Interviewer: One asparagine, in a loop of the DUF1885 domain-containing protein from Pontibacillus yanchengensis, offers both its backbone and its side chain to our starting nanobody.

The target's sequence is: MSESAYITLVDQSKHQTITLKEIEEILEMYQLICQKTGAQLGWDYHSSSFPYNVEEIQLENTSFLLLRGNNEKYSYILMGVQTNLSNEDKNCVIQITLPNGYTQGDKNKAIEFSKYITTQVEGELILFNKRKMYFYKR

The nanobody, numbered sequentially along its chain, starts as: QVQLQESGGGLVQAGGSLRLSCAASGSTLIIIEDGWYRQAPGKEREFVAAIFTDGSTKYADSVKGRFTISRDNAKNTVYLQMNSLKPEDTAVYYCAVLQLFPNLKGYWGQGTQVTVSS

How do they meet?

Designer: That asparagine, target Asn100, hydrogen-bonds to binder Glu33 and lies against binder Tyr37. Hydrophobic side chains from all three binding loops, CDR1 to CDR3, cover target Leu59, Phe64, Leu66 and Leu78. Every structure and binding effect discussed here is a computed prediction, with no laboratory measurement behind it. Each candidate adds mutations to the reference, the best nanobody so far.

Interviewer: We begin with histidine in place of Phe52, which rests on target Phe64, Leu66 and Leu78 from CDR2, and alanine in place of Val97, which grazes target Asn100 from CDR3. How does affinity change?

Designer: It is predicted to fall, so the starting design stays. No reliable binding arrangement emerges. Polar histidine may suit that greasy patch poorly, though the alanine could also contribute.

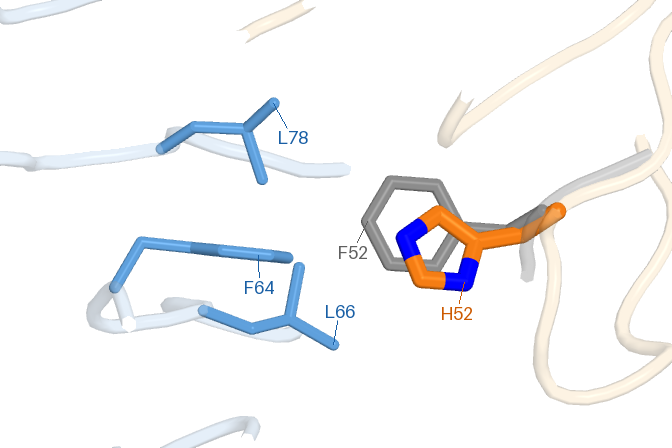
Histidine in place of Phe52, with the old side chain gray, the new one orange, and target Phe64, Leu66 and Leu78 blue. The close-ups each come from a single predicted structure, whose polar contacts are dashed; the text goes by what most predictions agree on, which may be fewer bonds.

Interviewer: Take asparagine in place of Lys58, which touches target Ser75 and Gly101 from CDR2, and glycine in place of Phe101, a CDR3 residue without a steady contact. Characterise the outcome.

Designer: Improved binding is predicted, and this becomes the reference. Asn58 hydrogen-bonds to target Ser75, the new glycine brushes target Thr62, and binder Glu33, Tyr37 and Phe47 gain contacts with the target's Asn100 loop. A shorter polar group or the removal of an idle ring may let the nanobody settle closer.

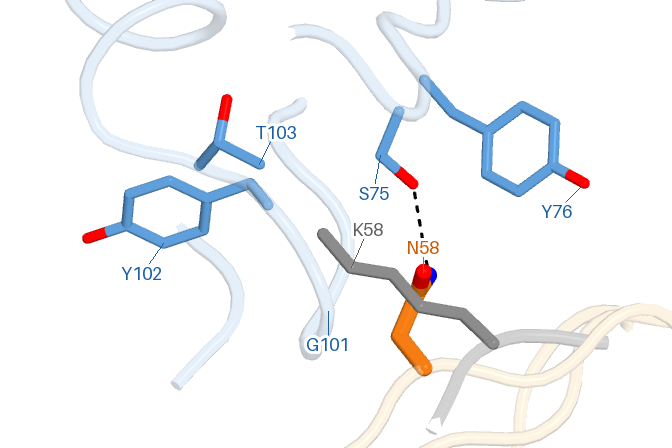
Asparagine in place of Lys58, beside target Ser75, Tyr76 and Gly101.

Interviewer: Now valine in place of Ile32, which meets target Phe64 from CDR1, and valine in place of Thr53, which has no regular partner in CDR2. Does this candidate lose affinity?

Designer: No, predicted affinity is about preserved, and the reference stands. Val32 still meets target Phe64, while Val53 reaches target Leu59 without evident net benefit.

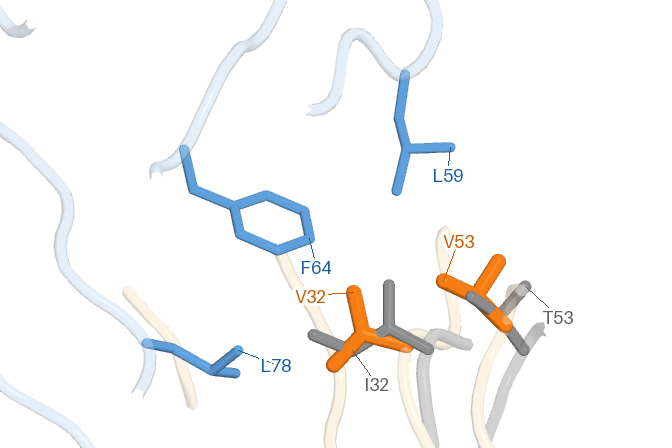
Valines in place of Ile32 and Thr53, near target Leu59, Phe64 and Leu78.

Interviewer: What happens to affinity with asparagine in place of Asp54, CDR2's salt-bridge partner for target Arg68, and aspartate in place of Gly106, which skims target Ser2 from CDR3?

Designer: It is predicted to drop steeply, with no trustworthy complex, so neither is kept. The lost charge pairing could matter, or position 106 may lack room for a side chain.

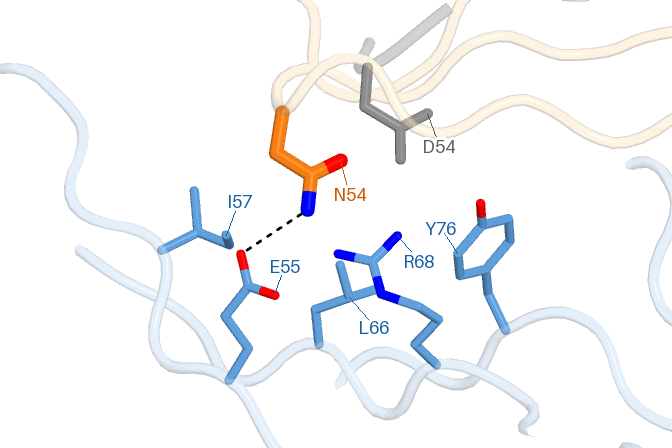
Asparagine in place of Asp54, among target Glu55, Ile57 and Arg68.

Interviewer: Describe the outcome for glycine in place of Asp54, that same bridging residue, with glycine in place of Asn103, which leans on target Gln82 from CDR3.

Designer: Greatly impaired binding is predicted, and the reference holds. The nanobody's placement is uncertain. Two glycines remove contacting side chains and may also loosen both loops.

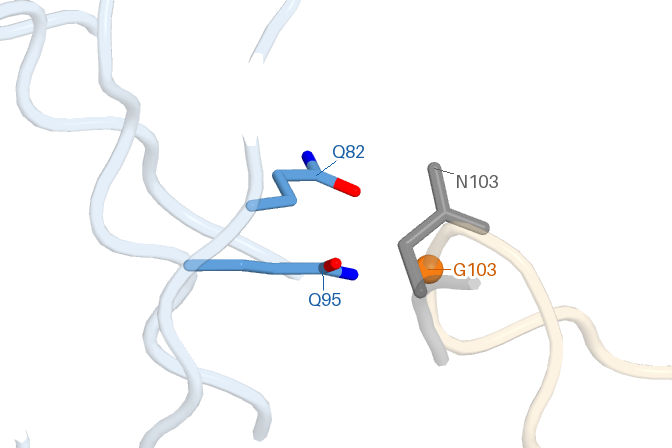
Glycine in place of Asn103, near target Gln82 and Gln95.

Interviewer: Consider lysine in place of Ile30, which lies on target Leu59 and Glu60 from CDR1, and tyrosine in place of Ala96, just within reach of target Asn100 at CDR3's base. Is affinity lost?

Designer: Yes, the predicted loss is large, and both are dropped. Without a dependable structure, I can only suggest that lysine covers the leucine poorly or that tyrosine crowds the interface.

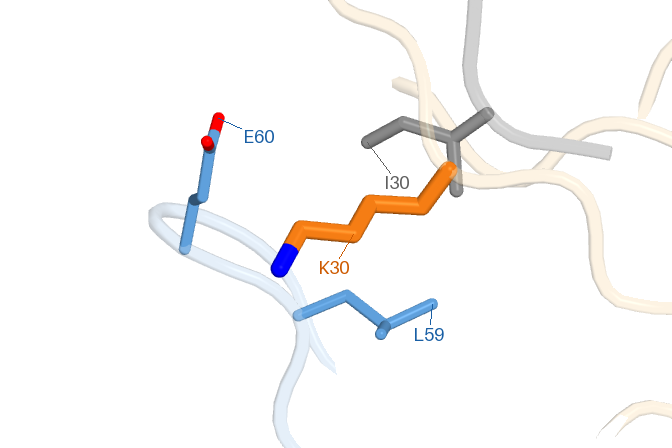
Lysine in place of Ile30, beside target Leu59 and Glu60.

Interviewer: How does affinity respond to glutamine in place of Glu33, which contacts target Pro99, Asn100 and Gly101, plus asparagine in place of the salt-bridging Asp54?

Designer: It is expected to stay about level, so the reference remains. Gln33 keeps the hydrogen bonds to target Asn100, and Asn54 trades the bridge for contact with target Ile57. The bridge appears dispensable here, which casts suspicion on the earlier aspartate at 106.

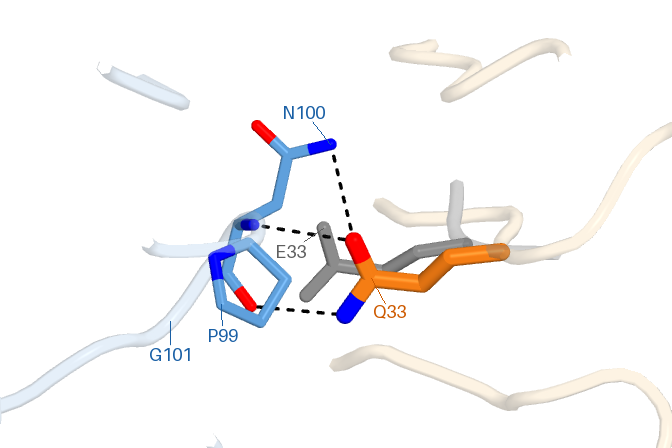
Glutamine in place of Glu33, with target Pro99, Asn100 and Gly101.

Interviewer: Characterise binding with tyrosine in place of Asp54, opposite target Arg68, and asparagine in place of Ala96, at the edge of target Asn100.

Designer: Severely impaired, by prediction, with no convincing fit, so neither carries forward. The ring may be too bulky for CDR2, or position 96 may need to stay small.

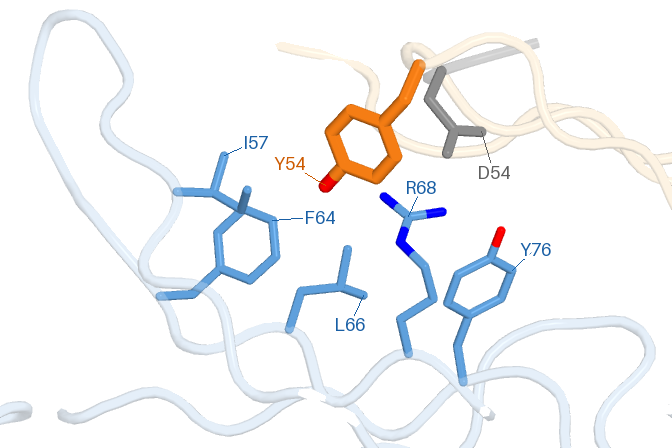
Tyrosine in place of Asp54, among target Ile57, Leu66 and Arg68.

Interviewer: Suppose CDR1 has aspartate in place of Glu33, the partner of the target's Asn100 loop, and serine in place of Gly35, which has no lasting contact. Does affinity suffer?

Designer: No, computed affinity is much the same, and we keep the reference. Asp33 still hydrogen-bonds to target Asn100, which gains a contact with Ser35 and loses one with binder Phe47. Those hydrogen bonds seem to matter more than side-chain length.

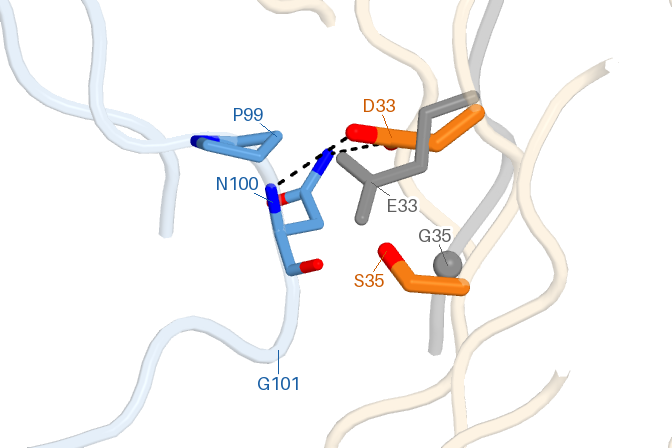
Aspartate in place of Glu33 and serine in place of Gly35, by target Pro99, Asn100 and Gly101.

Interviewer: How does affinity change with serine in place of Ile32, which touches target Phe64, and glycine in place of Ala96, lightly against target Asn100?

Designer: The prediction lowers it sharply and leaves the complex unresolved, so both are discarded. Serine offers an aromatic ring little hydrophobic surface, and glycine may unsettle the base of CDR3.

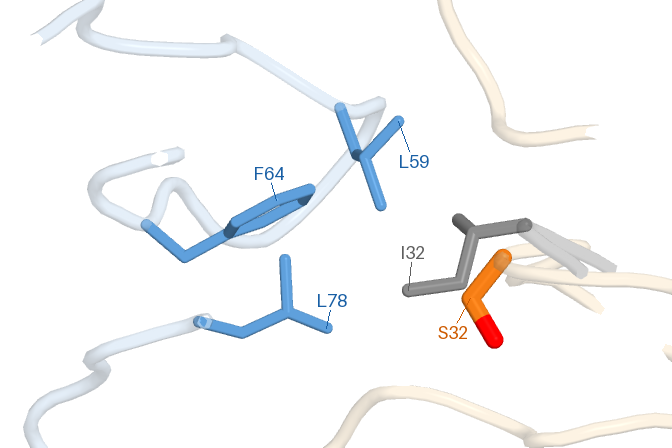
Serine in place of Ile32, near target Leu59, Phe64 and Leu78.

Interviewer: What is the outcome for valine in place of Ile32, against target Phe64, together with glutamine in place of Glu33, against the target's Asn100 loop?

Designer: Better predicted binding, making this the reference. Val32 retains target Phe64, Gln33 retains target Asn100, and binder Tyr37 shifts its hydrogen bond from the backbone of target Asn100 to that of target Gly101. Each mutation also appears in a neutral pair, and these small rearrangements don't clearly explain the gain.

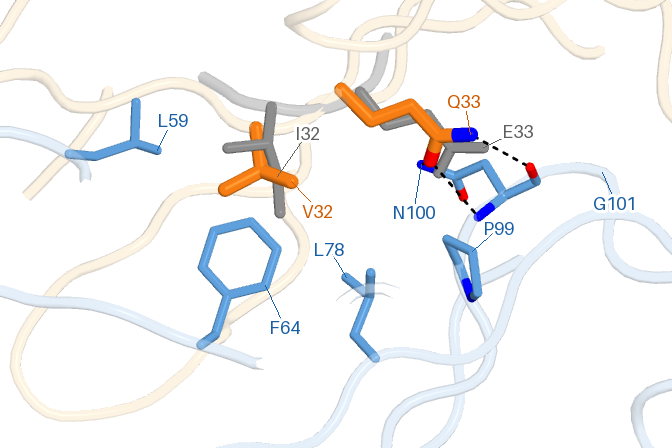
Glutamine in place of Glu33 and valine in place of Ile32, with target Phe64, Pro99 and Asn100.

Interviewer: Is affinity lost with valine in place of Thr53, now grazing target Leu59, and aspartate in place of Gly106, still skimming target Ser2?

Designer: Yes, heavily in the prediction, which gives no credible arrangement. The reference stays. Val53 is tolerated in another pair, whereas Asp106 accompanies two large losses, so its bulk or charge is the likelier cause.

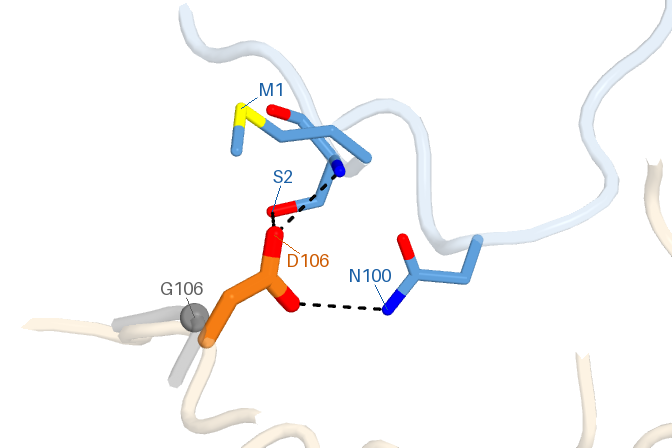
Aspartate in place of Gly106, near target Met1, Ser2 and Asn100.

Interviewer: Next is tyrosine in place of Asp54, paired with target Arg68, and glutamine in place of Leu98, which covers target Thr97 and Pro99 from CDR3. Which way does affinity go?

Designer: Far down, as modelled, and neither is retained. No contacts can be trusted, but burying a polar amide could be costly, and Tyr54 is already suspect.

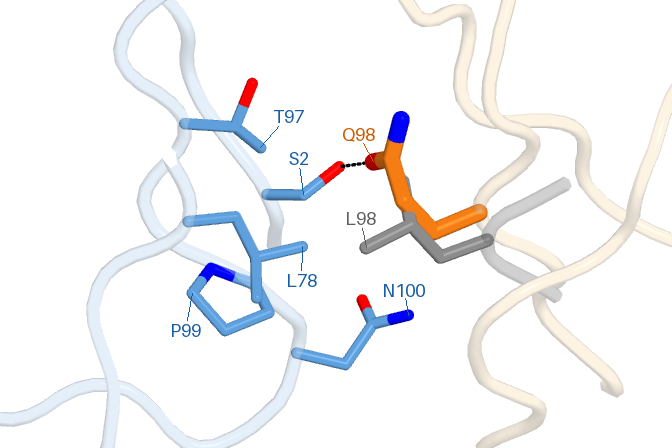
Glutamine in place of binder Leu98, among target Leu78, Thr97 and Pro99.

Interviewer: Characterise valine in place of Ile30, on target Leu59 and Glu60, combined with tyrosine in place of Gly106, beside target Ser2.

Designer: Much weaker predicted binding, with no settled orientation, so the reference continues. A ring at 106 fits the crowding explanation, although shortening residue 30 may cost packing too.

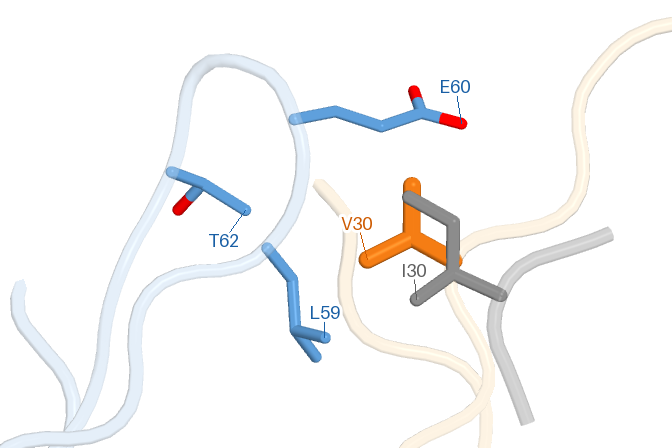
Valine in place of Ile30, beside target Leu59, Glu60 and Thr62.

Interviewer: In CDR3, take histidine in place of Ala96, which just reaches target Asn100, and tyrosine in place of Pro102, whose backbone hydrogen-bonds to target Gln82. Does this candidate lose affinity?

Designer: Yes, a large loss is predicted, and it is set aside. Yet His96 hydrogen-bonds to target Asn100 and the new tyrosine to target Asn84, while binder Tyr37 loses its bond to target Gly101. The contacts don't explain so large a drop.

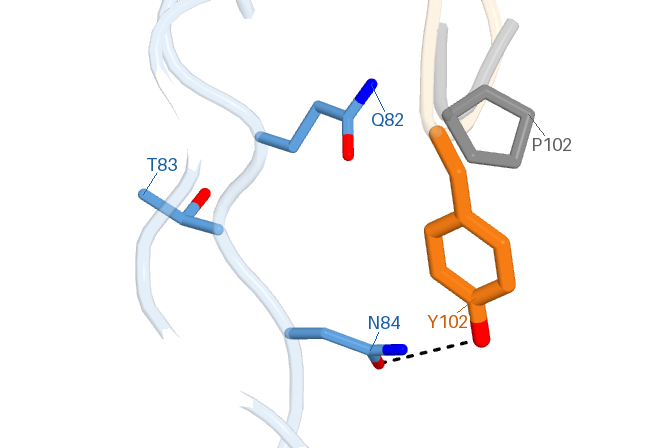
Tyrosine in place of Pro102, near target Gln82, Thr83 and Asn84.

Interviewer: How is affinity affected by valine in place of Ile30, over target Leu59 and Glu60, with tyrosine in place of Leu98, over target Thr97 and Pro99?

Designer: It is expected to fall a long way, leaving the reference unchanged. The binding geometry is unreliable. Leucine's size and hydrophobicity may both matter at 98, but Val30 also features in another large loss.

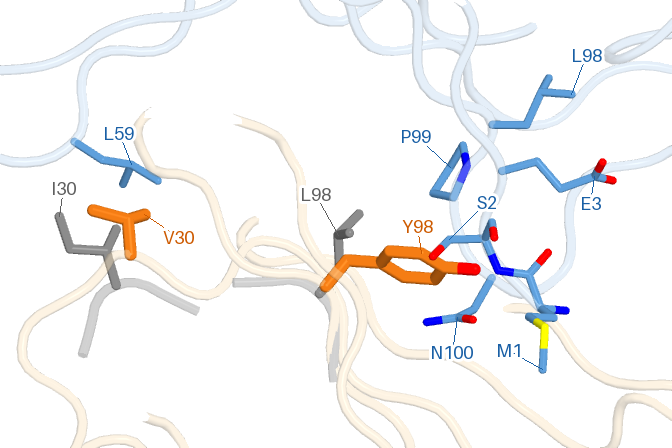
Tyrosine in place of binder Leu98 and valine in place of Ile30, overlaid on the earlier design's pose, with target Ser2, Leu59 and Pro99.

Interviewer: Describe the outcome for asparagine in place of Asp54, bridged to target Arg68, and lysine in place of Pro102, bonded through its backbone to target Gln82.

Designer: Improved binding is predicted, and this becomes the reference. Lys102 lies along target Gln82 and forms a salt bridge with target Asp89. Asn54 hydrogen-bonds to target Glu55 and touches target Ile57. Binder residues 56 to 58 gain contacts with target Tyr76, though Ser56 loses its hydrogen bond there and CDR1 sheds some packing. The new charge pair may help, as may removing a negative charge near Glu55, but neither mutation is isolated.

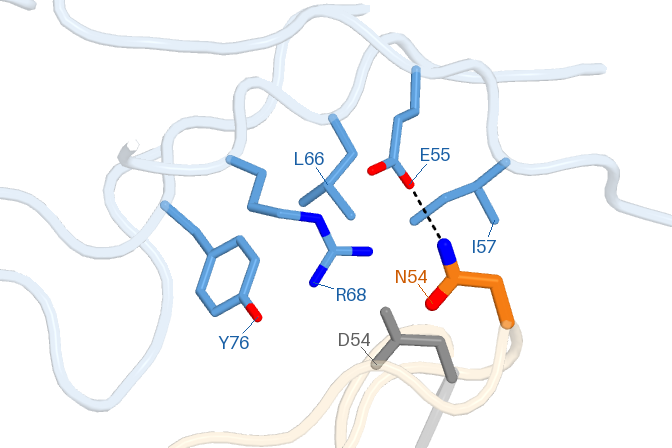
Asparagine in place of Asp54, with target Glu55, Ile57, Arg68 and Tyr76.

Interviewer: Consider valine in place of Thr53, which brushes target Ile57 and Leu59, and proline in place of Leu104, a CDR3 residue touching target Phe64 and Thr97 and bonded through its backbone to target Gln95. Is affinity lost?

Designer: Yes, predicted affinity falls, and the reference stands. Val53 settles on target Leu59 and Phe64, but Pro104 touches target Tyr6 instead of leucine's partners. Proline is the likelier problem, since it has less reach and no backbone amide hydrogen to donate.

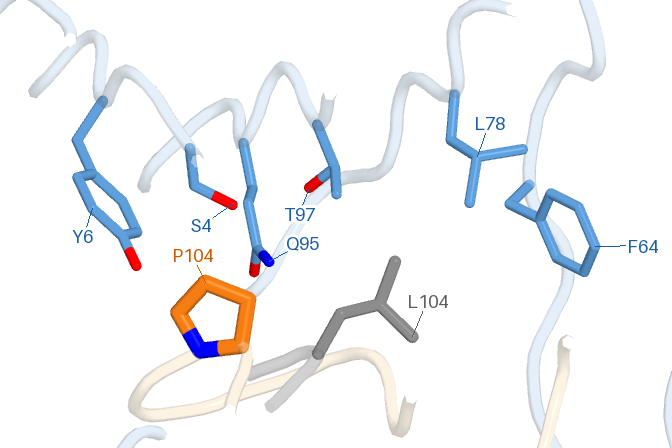
Proline in place of Leu104, among target Tyr6, Phe64, Gln95 and Thr97.

Interviewer: Which design is best overall?

Designer: The one carrying Val32, Gln33, Asn54, Asn58, Gly101 and Lys102. It is predicted to bind far better than the start, with moderate confidence in its interface.

Its sequence is: QVQLQESGGGLVQAGGSLRLSCAASGSTLIIVQDGWYRQAPGKEREFVAAIFTNGSTNYADSVKGRFTISRDNAKNTVYLQMNSLKPEDTAVYYCAVLQLGKNLKGYWGQGTQVTVSS

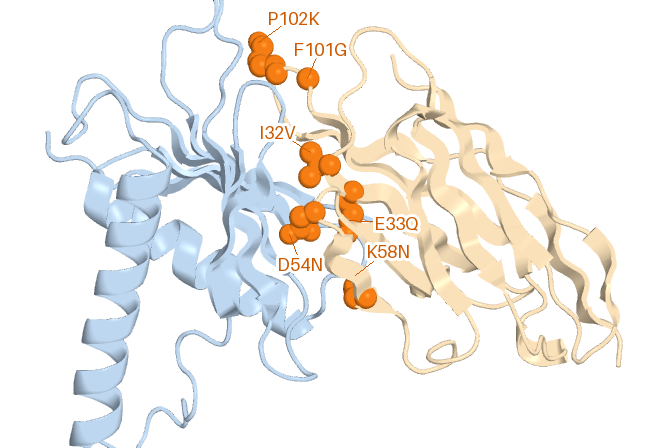
The whole final complex, with the target pale blue, the binder pale orange and side chains that differ from the start as orange spheres.

Interviewer: So what does this target want from a binder?

Designer: The predictions favor a hydrophobic centre: binder Ile30 and Val32 on target Leu59, aromatic Phe52 over target Leu66 and Leu78, Leu98 on target Pro99, and Leu100 and Leu104 on target Phe64. At the target's Asn100 loop, they favor a hydrogen-bonding side chain at binder position 33, supported by framework Tyr37 and Phe47. Around that centre, they favor asparagines at 54 and 58 for target Glu55 and Ser75, glycine at 101, and lysine at 102 for target Asp89.

They disfavor polar replacements in the hydrophobic centre, glycine or tyrosine at 54, proline at 104, and replacing binder Ala96 or Gly106. Because every mutation comes with a partner, these single-position preferences remain inferences.